The target is an SbtR-like C-terminal domain-containing transcriptional regulator from Actinomycetes, and the sequence used may cover only one domain. Its binding site is mostly helical, with aromatic and aliphatic side chains interspersed with polar ones.

Target sequence: MEAYARATAQALADPDPWIGFAGYIEKLCAMQAADRGFADILTVSFPCAEAMETRRTEAFHGFLELIGRANDSGHLREDFTSRDLVLLLMANAGVLSATGDAAPDTSRRLVAWMVQSFQAPTRGPLPDPPDDAALYEAMRRASHSVNSSETGKRH

Starting design, a 91-residue minibinder: GHRERARRAQAEFRRLRAARRRGEISVRERAGYRLQFLFYLIRLQAEAGNLDAVRRHLDVLLLLIFIEPSDDTADPADDLFESLFDGVINN

Co-folded model of the target and the binder:
């Protein structure tokens, strides 16, 4: 949670709203690629539930402010929502999983494409985002299908 | 072991689900407890050396950060957490 709060603060400090927004997304995707937080999880005492939720809320509302600033600057497409960040992170996780350490720059290229696609002006509307229940169900199914690469051992 | 610790955490998770259904804890309190359970599960998977599972659970953290907590008592996140507990307990 601390790393997300710091990334938010750094992005909000950028005088260019688009650079702040895009930099935040690139930072989160890089943290995802680097397995950031793994060692911290092993060594850090967890705060109480209230403190964790406070940190989550700060990160979420900080990102909503980044979106607002980028929209007000005219550089971010109007239909971007926080769910689009979740979709990008899911796609990036898929790319990281599929390429492993054989093609490490693939994730960075994907992220660059997606960030460029978030810019205004646009060529038209996007399909509606999935609802929250669909996203949670997708994650549930992905966690259940672990180790399917050993096809002979599973039905 | 990790399986026994996960089973105890799952029992507490279910107790808190029931408390939320009875209105004894708020949506905000449930959200905070979910974060605690997720980090605990990440720690158990990390201690067990299951790095692919750690990565997947970190992806769940991103979902929890950027999706507002639901105020519905039939919250779809509960099924996800049951699957995460089962991943430690049964595998």
């Amino acid at each position: 949670m601390e790393a997300y709060a710091r990334a938010t603060a750094q992005a909000l400090a950028d005088p260019d709203p688009w650079i702040g927004f895009a930099g935040y997304i690139e930072k989160l995707c890089a943290m995802q690629a680097a397995d950031r937080g793994f060692a911290d999880i092993l060594t850090v005492s967890f705060p109480c539930a209230e403190a964790m939720e406070t940190r989550r809320t700060e990160a979420f509302h900080g990102f909503l402010e980044l979106i607002g600033r980028a929209n007000d600057s005219g550089h971010l497409r109007e239909d971007f929502t926080s769910r689009d960040l979740v979709l990008l992170l899911m796609a990036n996780a898929g790319v990281l999983s599929a390429t492993g350490d054989a093609a490490p720059d693939t994730s960075r290229r994907l992220v660059a494409w997606m960030v460029q696609s978030f810019q205004a002006p646009t060529r038209g509307p996007l399909p509606d985002p999935p609802d929250d229940a669909a996203l949670y169900e997708a994650m549930r199914r992905a966690s259940h299908s672990v180790n399917s690469s050993e096809t002979g051992k599973r039905h | 072991g990790h399986r026994e610790r996960a089973r105890r955490a799952q029992a507490e998770f279910r107790r808190l689900r029931a408390a939320r259904r009875r209105g004894e804890i708020s949506v905000r309190e449930r959200a905070g407890y979910r974060l605690q359970f997720l980090f605990y599960l990440i720690r158990l998977q990390a201690e067990a050396g299951n790095l692919d599972a750690v990565r997947r659970h970190l992806d769940v953290l991103l979902l929890l950060i950027f999706i507002e907590p639901s105020d519905d008592t039939a919250d779809p996140a509960d099924d996800l957490f049951e699957s995460l507990f089962d991943g430690v307990i049964n595998n």

All structures and binding outcomes here are computed predictions, not measurements. Each variant is built from and compared with the reference, the best design so far.

## Variant 1

L61P+E68R is predicted to impair binding and is dropped. Binder L61, in helix 3, grazes target M1 and Y4, whereas proline makes no lasting contact and may distort the helix. In the following loop, binder E68 rests against target F60, but arginine only brushes target D132. Either change could be responsible.

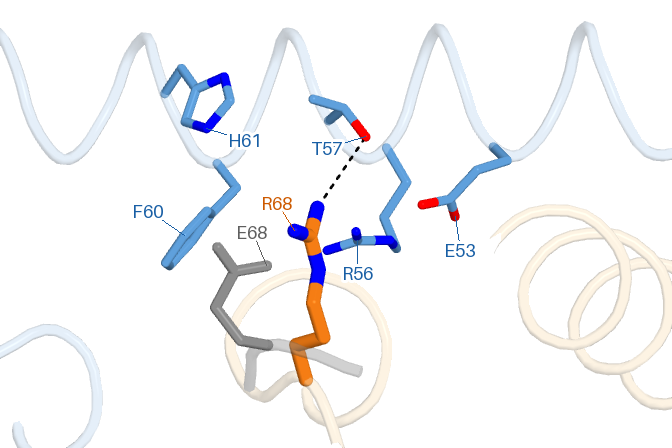
E68R near target R56 and F60, with the old side chain gray, the new one orange and target residues blue. These views use one predicted model apiece and draw its polar contacts as dashes; some don't hold up in repeat predictions, and the text doesn't count them.

## Variant 2

E68I leaves predicted binding about the same and is not kept. Isoleucine lies against target F60 as glutamate does, suggesting that this contact does not require a negative charge.

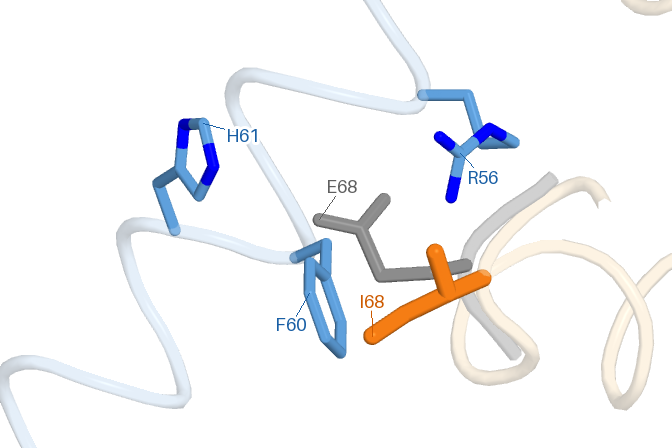
E68I beside target R56, F60 and H61.

## Variant 3

F66D+E68L is predicted to diminish binding sharply and is discarded. In the reference, binder F66 sits among target Y24, L28, F63 and L85. The variant cannot be placed reliably, so its contacts are unknown. Since binder position 68 tolerates isoleucine, the likelier cause is putting a charged aspartate into that hydrophobic pocket.

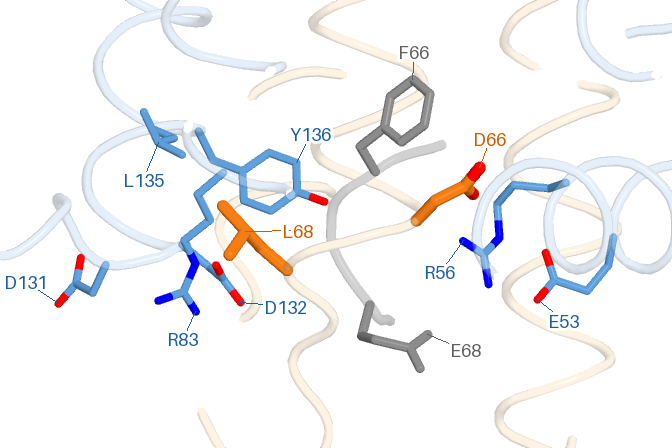
F66D+E68L laid onto the reference pose, with target R56, R83, D132 and Y136.

## Variant 4

With R43I+R56M, predicted binding is essentially unchanged, and the reference stands. Binder I43 retains contact with target F46 but lacks arginine's hydrogen bond to the target I41 backbone. Binder residue 56 shifts from target V146 to M139 and S143. The changes may each matter little, or they may offset one another.

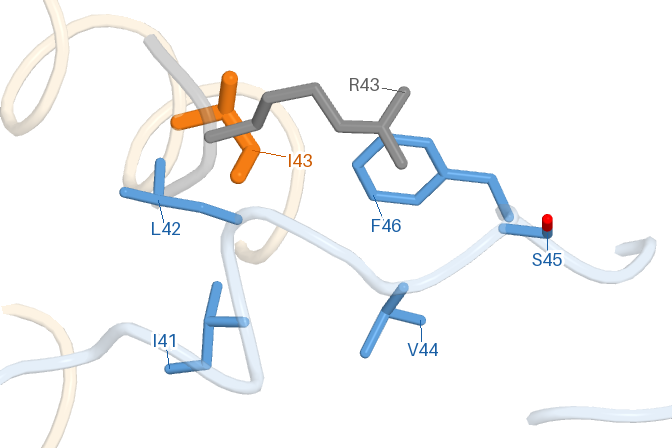
R43I with target I41, V44 and F46.

## Variant 5

G32R+R43W is predicted to diminish binding and is set aside. Binder R32 lies along target A49, E50 and E53, which glycine hardly reaches. Binder W43, however, gives up target I41 and F46 for a glancing contact with L42, and binder Q36 and D59 lose hydrogen bonds. The added bulk may unsettle helix 2.

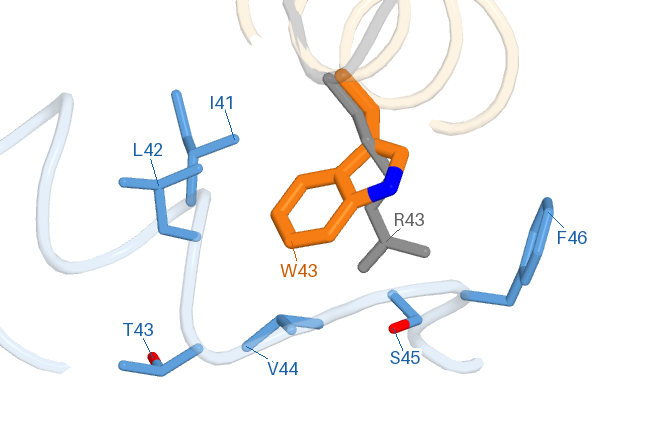
R43W with target I41, L42 and F46.

## Variant 6

I25L+V54Y is predicted to improve binding and becomes the reference. Binder loop residue 25 has no stable target contact before or after. Binder V54 sits against target F38, while tyrosine only skims D35 and F38. Elsewhere, binder L63 trades target Y136 for the hydrophobic V86, L89 and M90. That may help, but contacts at the changed positions do not explain the gain.

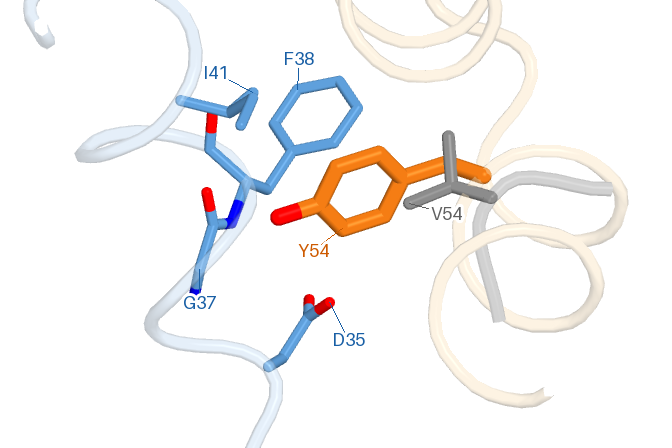
V54Y near target D35, F38 and I41.

## Variant 7

R55E+L62V has little net effect on predicted binding and is not adopted. Reversing the charge at binder position 55 moves its salt bridge from target D35 to target R36, so either charge finds a partner. The smaller binder V62 keeps target L89 and adds V86 but loses Y4, L28 and Q32.

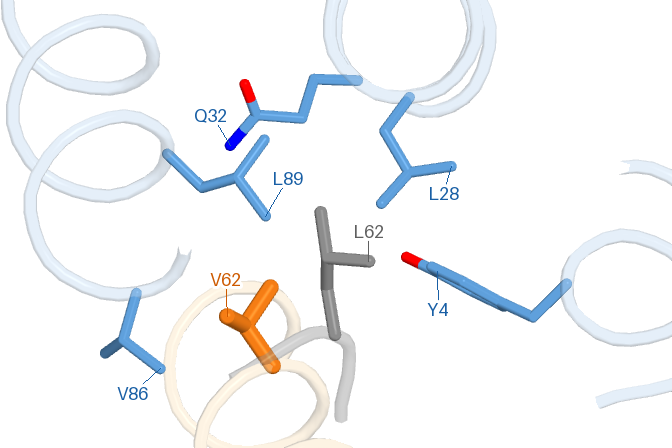
L62V among target Y4, L28, Q32, V86 and L89.

## Variant 8

Predicted binding holds level with G32V+S83E, so neither change is retained. Binder V32 settles against target A49, E50 and E53. Binder E83 replaces serine's hydrogen bond to target S143 with a salt bridge to R140 and hydrogen bonds to H144 and N147. The cost of stripping water from these polar groups may cancel their benefit.

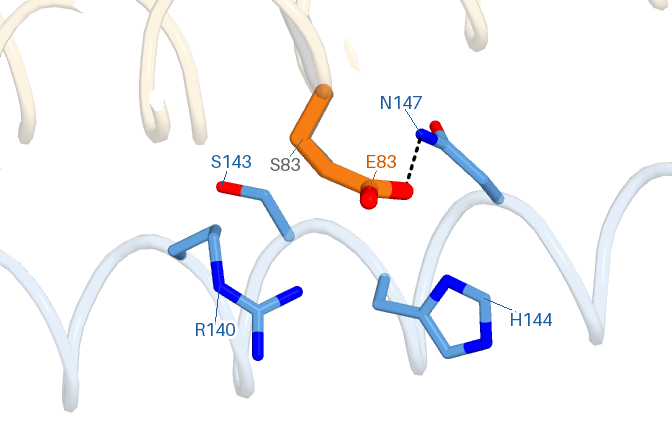
S83E with target R140, S143, H144 and N147.

## Variant 9

R43I+Y54W is predicted to impair binding severely and is dropped. Binder R43 hydrogen-bonds to the backbone of target I41 and V44, while isoleucine holds no contact. Binder W54 meets target F38 more fully than tyrosine, but binder L63 and F66 lose target L89. R43I is tolerated in variant 4, so tryptophan's bulk is suspect, although the backgrounds differ.

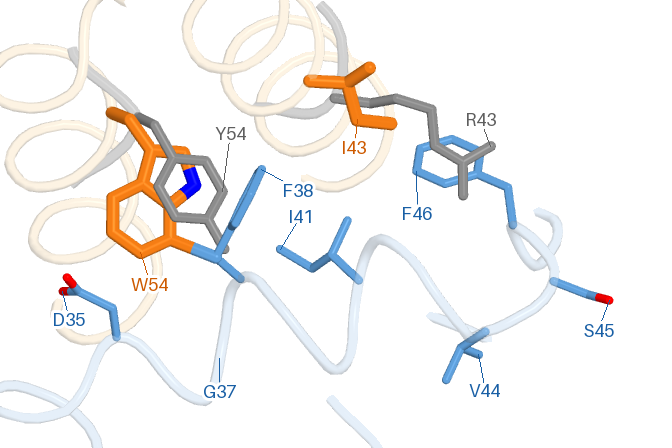
R43I+Y54W with target F38, I41, V44 and F46.

## Variant 10

L64D+P76M is predicted to diminish binding, leaving the reference in place. Binder L64 leans on target Y136, which aspartate scarcely touches. Binder M76 keeps proline's contact with target Y136 and adds A133. A carboxylate probably suits this aromatic surface poorly, though removing the proline may also matter.

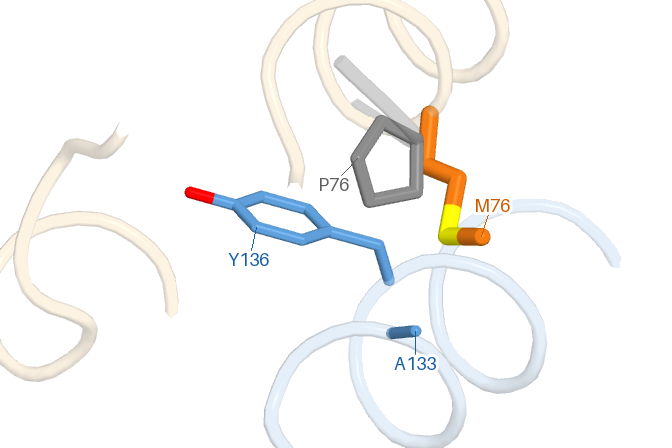
P76M beside target A133 and Y136.

## Variant 11

L51G+Y54F is predicted to impair binding and is not kept. Binder position 51 has no lasting target contact either way, and binder F54 loses tyrosine's light touch on target D35 and F38. Binder R55 and D59 lose their polar links to target D35 and Q32, respectively. Glycine may loosen helix 3, but its effect is not isolated.

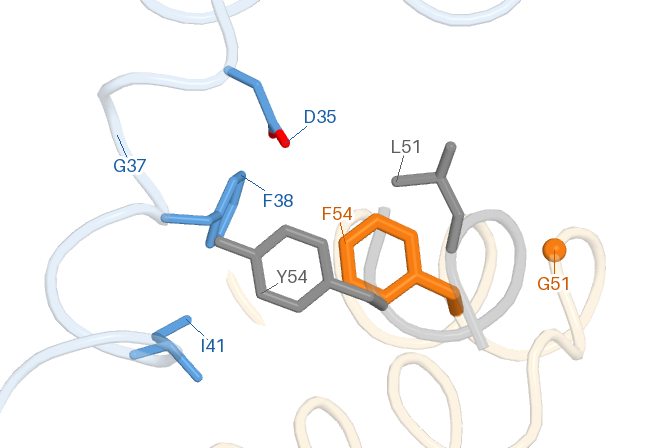
L51G+Y54F near target D35, F38 and I41.

## Variant 12

E68I+A77V is predicted to diminish binding and is discarded. The positions keep their respective target partners, F60 and Y136, but binder L64 slips from target Y136 to M139. Because E68I alone is neutral in the starting design, A77V is the likelier cause, perhaps because branched valine crowds target Y136 or suits helix 4 poorly.

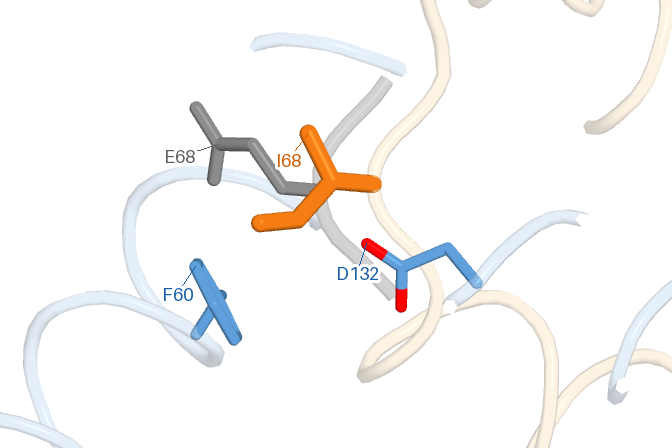
E68I with target F60 and D132.

## Variant 13

Y54V is predicted to boost binding and gives the new reference. The restored valine regains the close contact with target F38 that tyrosine lacks, suggesting that a compact side chain fits better. Only I25L now separates the reference from the start, so it accounts for the gain in variant 6, apparently by an indirect route.

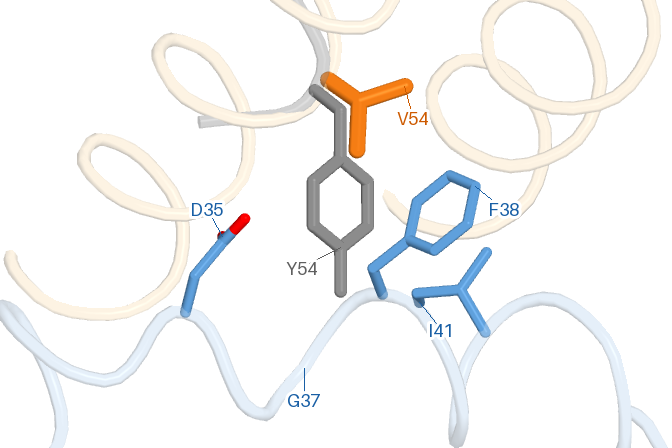
Y54V near target D35, F38 and I41.

## Variant 14

Y33F+H57Y is predicted to impair binding and is set aside. Without its hydroxyl, binder residue 33 makes only marginal contact with target A49. Binder Y57 just reaches target S143 and N147, whereas histidine has no steady partner. Binder L63 loses target L89 and M90, which may contribute to the decline.

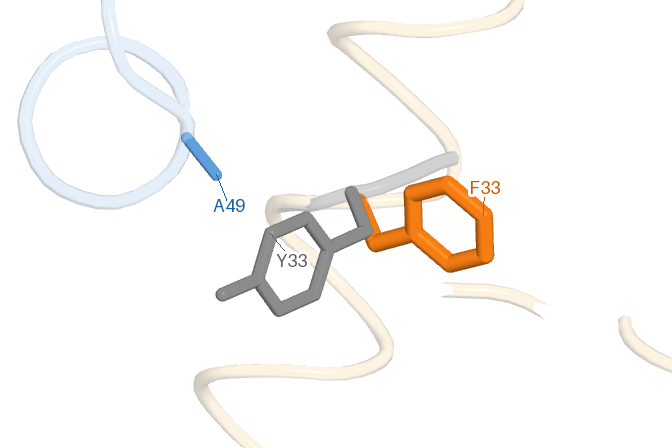
Y33F beside target A49.

## Variant 15

V54F+L64W is predicted to diminish binding greatly and is dropped. The new rings retain the respective target partners, F38 and Y136, yet binder R28 and Y33 in helix 2 lose their hold on target E53, T54 and A49. One or both larger side chains may tilt the binder.

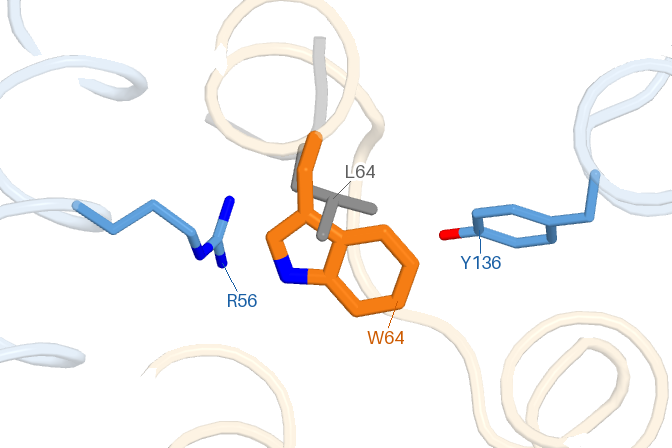
L64W with target R56 and Y136.

## Variant 16

D59N+D79N is predicted to improve binding, and both changes are carried forward. Binder D59 only brushes target Q32 and A93 in the reference, while asparagine hydrogen-bonds to Q32. Binder residue 79 stays at the fringe of target R140. A neutral amide may be easier to bury beside target Q32, but neither change is tested alone. Binder T73 gains target D132, A133 and Y136, though it also does so in variants 10 and 15.

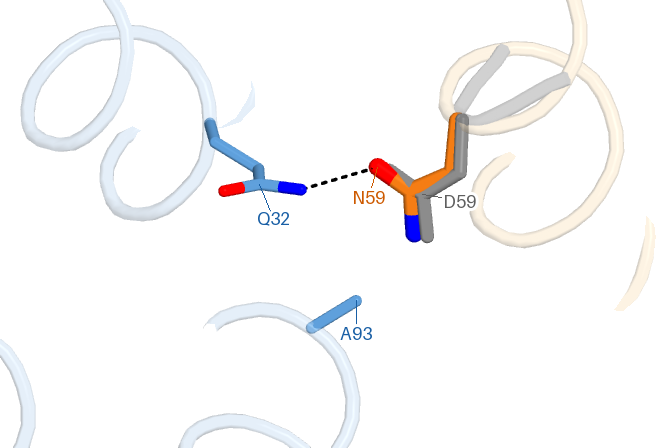
D59N with target Q32 and A93.

## Final design and target preferences

The best design is I25L+D59N+D79N. It is predicted to bind far better than the start, with a confidently modelled interface.

Final sequence: GHRERARRAQAEFRRLRAARRRGELSVRERAGYRLQFLFYLIRLQAEAGNLDAVRRHLNVLLLLIFIEPSDDTADPADNLFESLFDGVINN

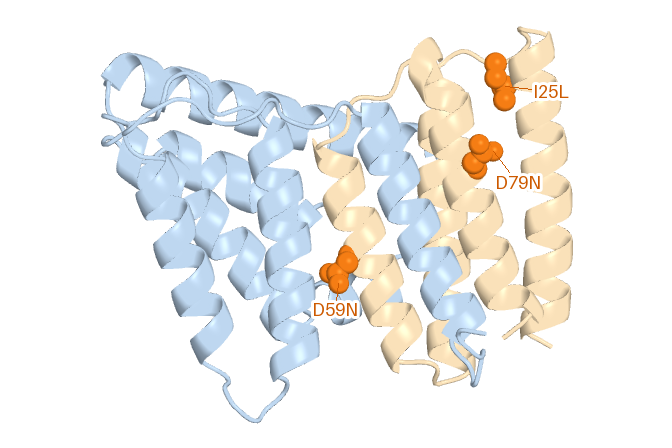
The final complex, with the target pale blue, the binder pale orange and the side chains of I25L+D59N+D79N as orange spheres.

The predictions favor a hydrophobic face on binder helix 3. Aromatic F66 occupies the pocket of target Y24, L28, F63 and L85, while aliphatic binder L62, L63, L64 and I65 cover target Y4, L89, M90 and Y136. Compact side chains appear preferable at binder positions 54 and 77: valine against target F38 and, less certainly, alanine against target Y136.

Around this core, the favored design has leucine at binder position 25 and neutral amides at 59 and 79, and binder R28, Q36 and R43 supply hydrogen bonds from helix 2. Binder position 68 accepts glutamate or isoleucine against target F60, and position 55 seems to accept either charge.

The predictions argue against aromatic residues at binder position 54. On evidence from paired changes only, they also disfavor aspartate at 64 or 66, tryptophan at 43 or 64, and proline or glycine within helix 3. Adding contacts at binder positions 32 and 83 together brings no predicted gain.